Interviewer: The target is a DUF6998 domain-containing protein from Enterobacteriaceae, with this sequence: MSAREAYRQYREAVTACKGIFARGGNVTGDYGEHLVKQLYGGELLPNSHKSADVRLGDGTLLQVKTRVNKTQLGGIRSWDFDYLIGIQLNDDAEVMLAVRVPGDDANLLI

The starting minibinder is: SSSELEGLMAKDKNGNPLNPLFLDIEAISKMSIEERMKLMELIIEYLKEKFGEESVTEEELERLKKIFFGKELQQ

In silico complex, binder last:
Amino acid sequence: MSAREAYRQYREAVTACKGIFARGGNVTGDYGEHLVKQLYGGELLPNSHKSADVRLGDGTLLQVKTRVNKTQLGGIRSWDFDYLIGIQLNDDAEVMLAVRVPGDDANLLI
Amino acid sequence: SSSELEGLMAKDKNGNPLNPLFLDIEAISKMSIEERMKLMELIIEYLKEKFGEESVTEEELERLKKIFFGKELQQ
């Protein structure tokens, strides 16, 4: 398979994800946020929000960090959230482990 | 056993346990060191059975230790 064909297939997959859960950000991150919304409900916050990804009906703020296998979690720009949800995916998009930690203890996961 | 894991598993908005395994660090932090050791062993066995023995690497073991004992290790 050529590099051009591989890139074209990647673009098709990204477009398909946008039809279901992706919002134009990092696809892995958007998938993790989608899973958290399915799990806890609430509203997805815009990508411009500095401190949280999900706001629950009672106002609880969640930051979501998603990794695939051994990839590192992204940095945290603001610690103004109530809980961090760390999600570990495998290559089959299965969640192997998910962890909820209070914001004050979120450094245990980074 | 699986019944010990149900107390720590995430639940959907209807209260049904979810797959995958979901850990709540606040709940874990209230457990004794002995209880945490036992539970960590059960989680490791669960991960090996469900995702294969290779899924529990040395790196993942260190993350589990940090999740279960991170505050104690930082004394």
């Amino acid at each position: 398979m050529s590099a051009r064909e591989a890139y074209r297939q990647y673009r098709e997959a990204v477009t398909a994800c946008k039809g279901i859960f992706a919002r134009g950000g990092n696809v892995t991150g958007d998938y993790g946020e989608h899973l958290v919304k399915q799990l806890y409900g609430g509203e997805l916050l815009p990508n411009s929000h500095k401190s949280a990804d999900v706001r629950l009906g009672d106002g609880t703020l969640l930051q979501v960090k998603t990794r695939v296998n051994k990839t590192q979690l992204g940095g945290i720009r603001s610690w103004d959230f109530d809980y961090l949800i760390g999600i570990q995916l495998n290559d089959d998009a299965e969640v192997m482990l998910a962890v909820r930690v209070p914001g004050d203890d979120a450094n245990l996961l980074i | 056993s699986s019944s010990e894991l149900e107390g720590l598993m995430a639940k959907d908005k209807n209260g049904n346990p979810l797959n995958p395994l979901f850990l709540d660090i606040e709940a874990i932090s209230k457990m004794s060191i002995e209880e945490r050791m036992k539970l960590m062993e059960l989680i490791i066995e669960y991960l090996k059975e469900k995702f294969g023995e290779e899924s529990v690497t040395e790196e993942e073991l260190e993350r589990l230790k940090k999740i279960f004992f991170g505050k104690e290790l930082q004394q």

All structures and effects here are computed rather than measured, with each outcome drawn from comparing predicted interfaces.

What does the binder mutation Q74→Y do?

Designer: Q74, in the binder's fourth helix, only grazes target L108. By the model, the variant is about as likely to bind as the start, which remains the incumbent, the design to beat. Tyrosine also just brushes L108, so its ring probably finds little to cover.

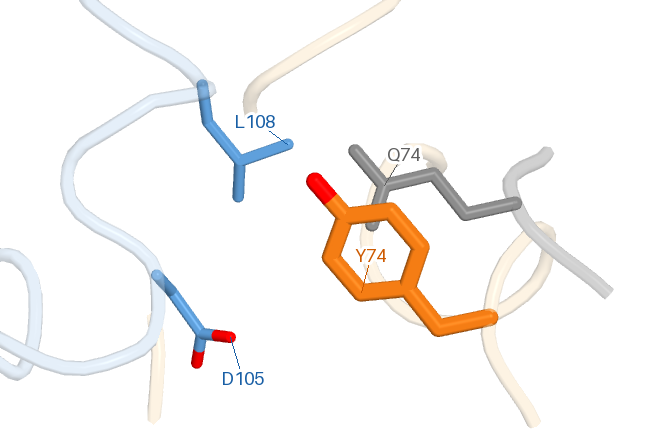
Q74→Y near target D105 and L108, with the old side chain gray, the new one orange and target residues blue. Each close-up shows one of several predicted models, with close polar atoms joined by dashes; the text follows the consensus of the predictions, so the two can differ.

Interviewer: What about F22→G?

Designer: F22, on the binder's strand, lies against target L39, Y40, I85, A98, V99 and R100. The model makes this variant far less likely to bind and cannot place it reliably. Losing the whole side chain probably uncovers a largely hydrophobic patch, and glycine may also loosen the strand.

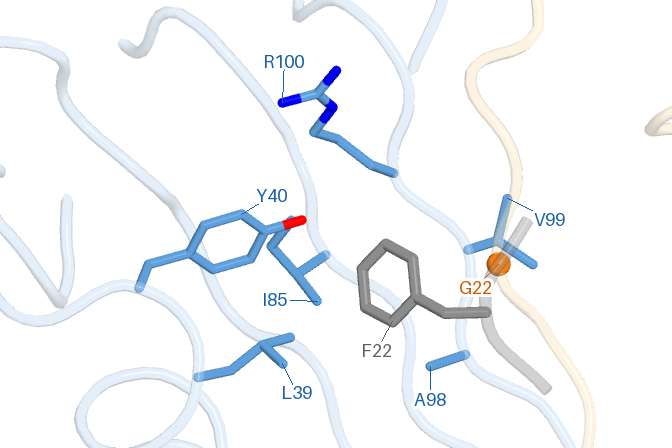
F22→G with target L39, Y40, I85 and A98 to R100.

Interviewer: And E26→D?

Designer: E26, in the binder's second helix, rests on target P102. The predicted chance of binding hardly moves, so glutamate stays. Aspartate still reaches P102, suggesting that either acid fits, although binder F22 loses contact with target V99.

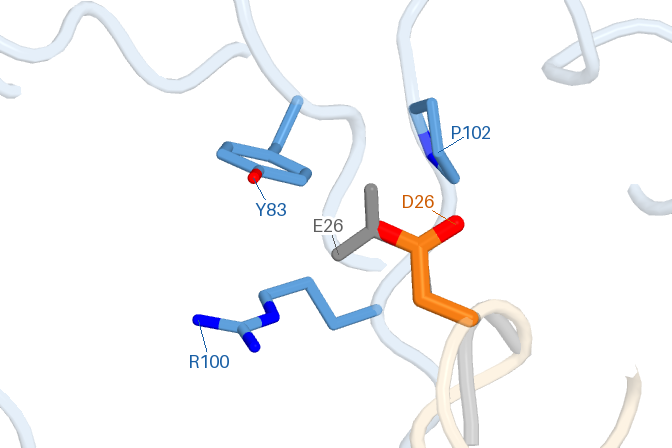
E26→D beside target Y83, R100 and P102.

Interviewer: How does L21→D fare?

Designer: L21, in a binder loop, leans on target L97 and makes a backbone hydrogen bond with target A98. With aspartate, binding is less likely by the model. There is no dependable pose to inspect, but a charged group presumably makes a poor neighbor for the hydrophobic L97.

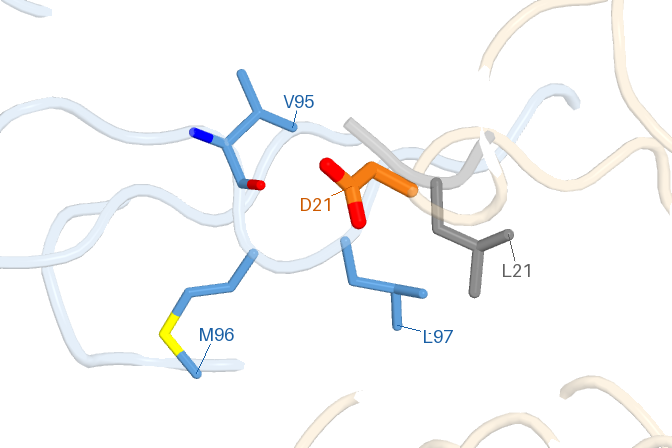
L21→D with target V95, M96 and L97.

Interviewer: What happens with K11→G?

Designer: This binder loop lysine only skims target L39. The model finds binding neither more nor less likely, and the incumbent stands. Glycine makes no consistent contact, but there was apparently little to lose.

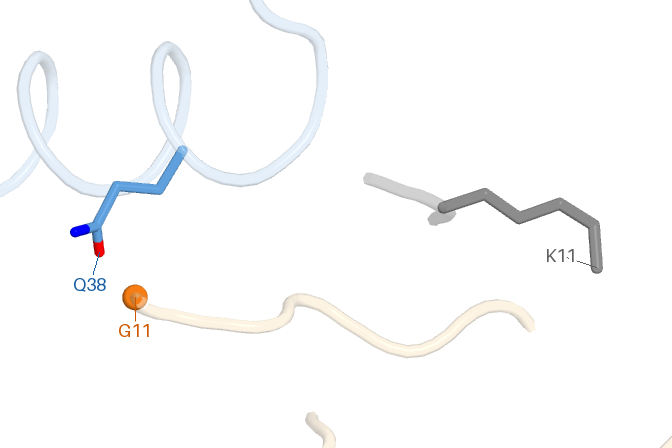
K11→G near target Q38.

Interviewer: What about the pair F51→V/K66→R?

Designer: F51, in the binder's third helix, sits against target E94 and M96, while K66, in the fourth, grazes target L108. Together the mutations leave the design less likely to bind, by the model, and its placement is uncertain. Valine may be too short to cover M96, but the two effects cannot be separated.

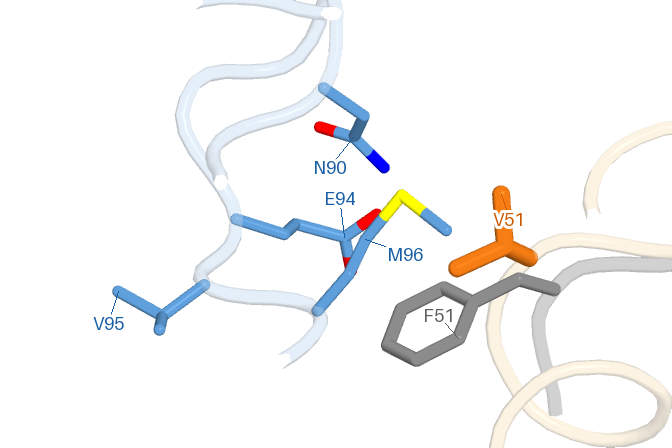
F51→V with target N90, E94, V95 and M96.

Interviewer: And L64→M?

Designer: L64, in the binder's fourth helix, makes marginal contact with target L97. Predicted binding is about as likely as before, so leucine is retained. Methionine finds no steady partner and binder F22 loses target V99, neither of which seems to matter much.

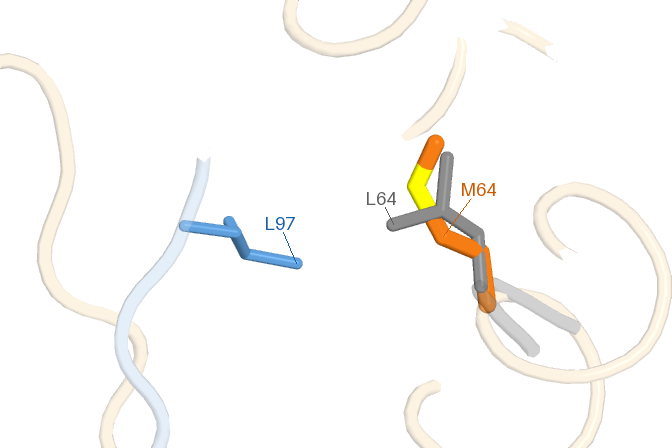
L64→M near target L97.

Interviewer: What does R63→Y do?

Designer: R63, on that same helix, presses against target R67, putting positive charges side by side. This variant is far more likely to bind, by the model, and becomes the incumbent. Tyrosine settles against target T71, L97 and L109, and binder I25 also reaches L109. Binder F22 loses target L39, and binder E60 loses its salt bridge to target R67. Relieving repulsion while covering hydrophobic surface probably outweighs those losses.

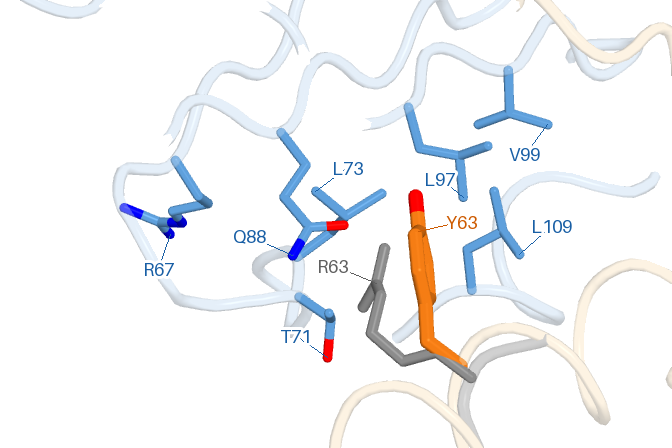
R63→Y among target R67, T71, Q88, L97 and L109.

Interviewer: With Y63 in place, what about L23→K?

Designer: L23, on the binder's strand, contacts target L97 and forms backbone hydrogen bonds with target A98 and R100. Binding becomes far less likely in the model, which finds no convincing arrangement. Lysine would probably bury a charge where the binder and target strands pair.

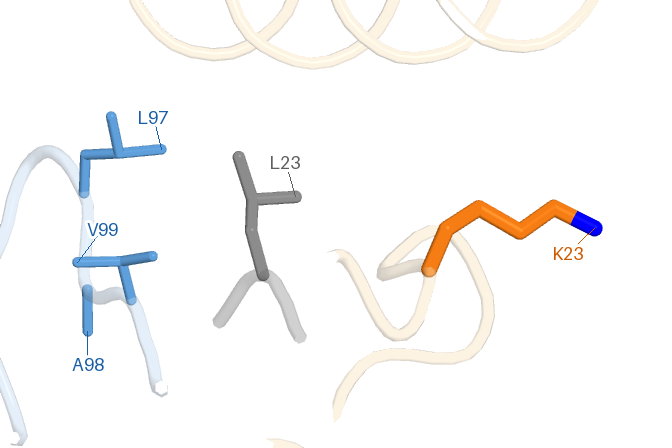
L23→K with target L97, A98 and V99.

Interviewer: How about I25→V/E60→M?

Designer: I25, in the binder's second helix, touches target V99, V101 and L109 and bonds to the backbone of target R100. E60, in the fourth, now hydrogen-bonds to target Q88. The model rates the pair more likely to bind, and both are carried forward.

Valine keeps the R100 bond and the V101 contact, while methionine lies on target T71. Binder F22, L47 and Y63 gain packing against target L39, M96 and Q88, respectively, while binder P20 and K71 lose target V95 and L108. The interface may be settling into a better fit, but neither mutation can be credited alone.

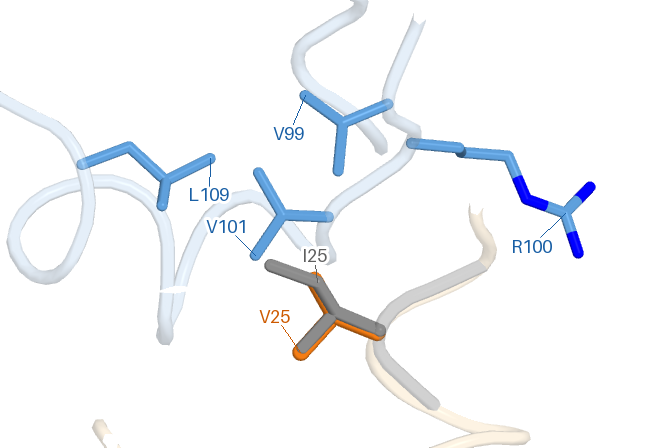
I25→V with target V99, R100, V101 and L109.

Interviewer: And P20→I?

Designer: In the incumbent, this binder loop proline has no lasting contact with the target. Isoleucine makes binding more likely, by the model, and joins the incumbent. It rests against target V95, so the gain plausibly comes from bringing two branched hydrophobic side chains together.

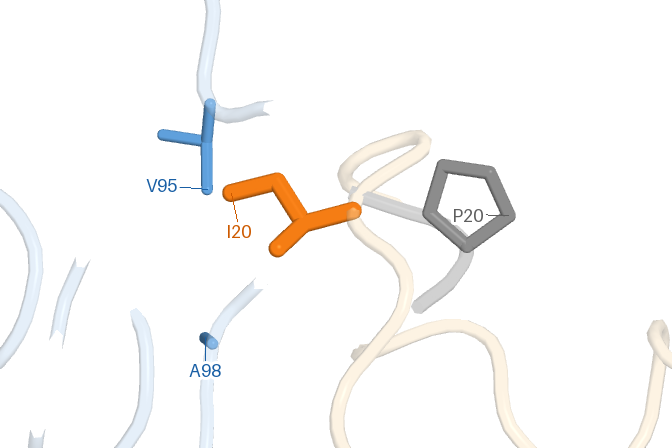
P20→I beside target V95 and A98.

Interviewer: What happens with F22→V?

Designer: Binder F22 again spans target L39, Y40, I85 and A98 to R100. The modelled likelihood of binding is essentially unchanged, and phenylalanine stays. Valine only brushes L39, Y40 and A98, and binder L21 loses target L97, so the contacts do not explain the tolerance. Perhaps valine supports the strand's shape in a way glycine cannot.

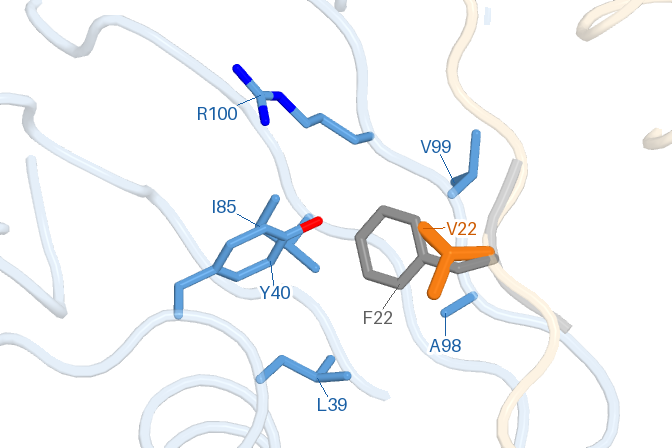
F22→V with target L39, Y40, I85 and A98 to R100.

Interviewer: What about L23→M/F51→L?

Designer: Binder L23 holds target L97 and pairs with the target's backbone, while binder F51 covers target E94 and M96. By the model, this variant is far less likely to bind. Methionine keeps the contacts of L23, and leucine keeps M96 but not E94. Binder M60 gains target M96, whereas binder L47 loses it and binder L21 loses target L97. The altered shapes may disturb neighboring packing, though either mutation could be responsible.

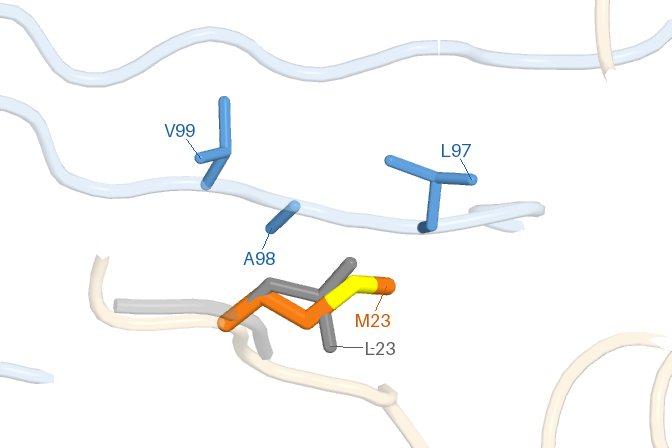
L23→M with target L97, A98 and V99.

Interviewer: How does L47→I fare?

Designer: L47, in the binder's third helix, lies against target M96. The variant and the incumbent are about equally likely to bind in the model, so leucine remains. Isoleucine scarcely reaches M96, suggesting that this contact alone contributes little.

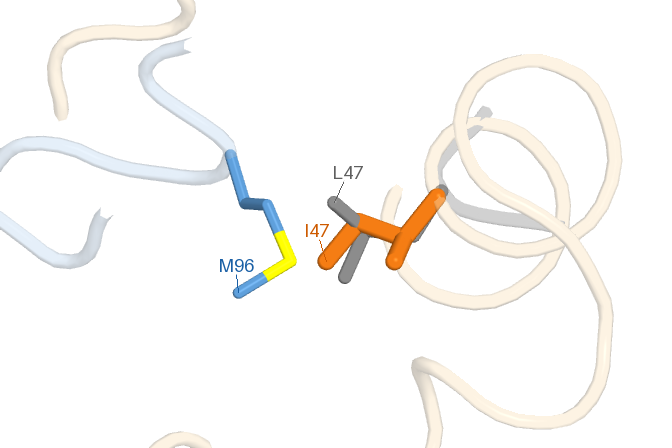
L47→I near target M96.

Interviewer: And I20→T/L23→P?

Designer: Binder I20 touches target V95, and binder L23 has its contact with target L97 and its backbone bonds to A98 and R100. The prediction is that binding is far less likely. Threonine still meets V95 and proline keeps L97 and R100, but the A98 bond disappears and binder L21 loses L97. Proline has no backbone amide hydrogen to donate, which probably damages strand pairing, although threonine may share the blame.

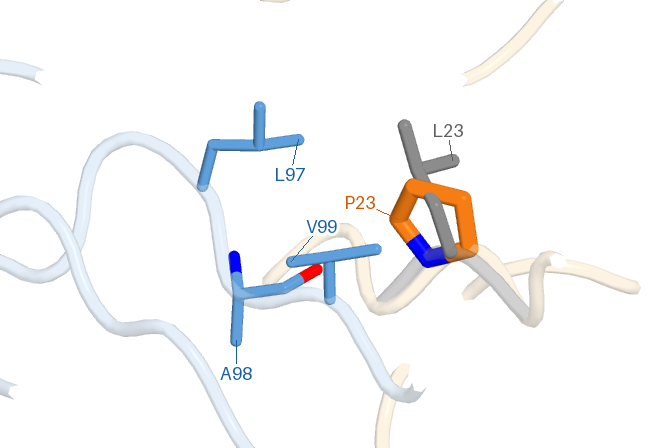
L23→P with target L97, A98 and V99.

Interviewer: What does F22→L/E59→K do?

Designer: Binder F22 covers the patch around target Y40, while E59, in the binder's fourth helix, rests on target T71 and hydrogen-bonds to its side chain and backbone. The model sees no real change in how likely binding is, and neither mutation is kept. Leucine contacts only target A98 and V99, and lysine just grazes T71. The lost contacts may be dispensable, though the pair could hide offsetting effects.

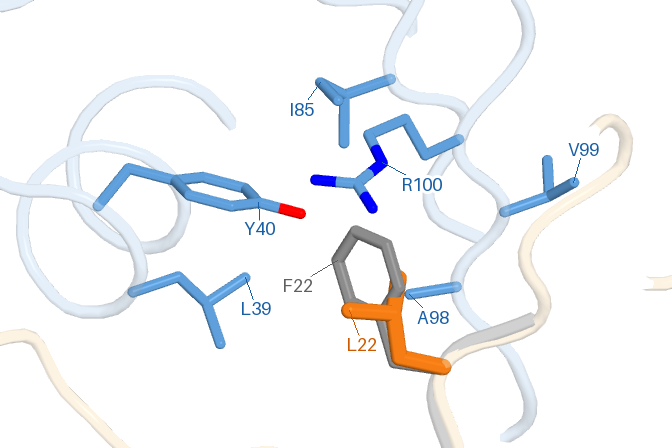
F22→L with target L39, Y40, I85 and A98 to R100.

Interviewer: Which design comes out best overall?

Designer: The one carrying P20→I/I25→V/E60→M/R63→Y. It has a confidently predicted interface and, by the model, is far more likely to bind than the start. Its sequence is: SSSELEGLMAKDKNGNPLNILFLDVEAISKMSIEERMKLMELIIEYLKEKFGEESVTEEMLEYLKKIFFGKELQQ

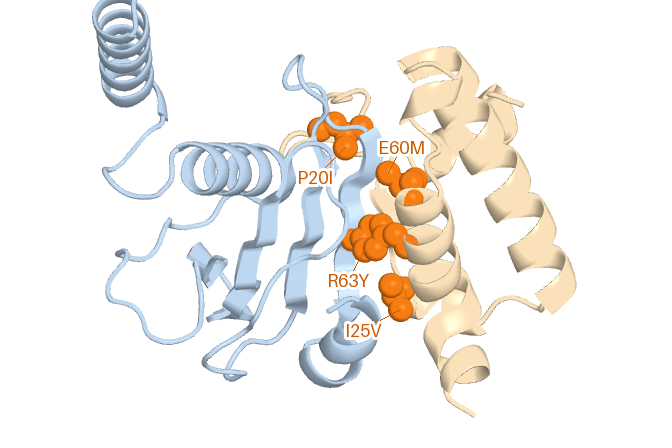
The final complex, with the target pale blue, the binder pale orange and side chains that differ from the start as orange spheres.

Interviewer: So what does this target want from a binder?

Designer: The predictions favor backbone pairing between binder positions 21, 23 and 25 and target A98 and R100, surrounded by hydrophobic packing. On the binder, that means leucines at 21 and 23 against target L97, isoleucine at 20 against target V95, and a hydrophobic side chain at 22, which need not be aromatic. From the binder's helices, they favor tyrosine at 63 over target L97 and L109, and valine at 25 together with methionine at 60. Phenylalanine at 51 seems worth keeping, though that evidence comes only from paired mutations.

They disfavor charge at binder positions 21 and 23, glycine at 22, arginine at 63 beside target R67, and probably proline within the pairing strand. Mutations at lightly touching binder positions, such as 11, 64 and 74, make little predicted difference.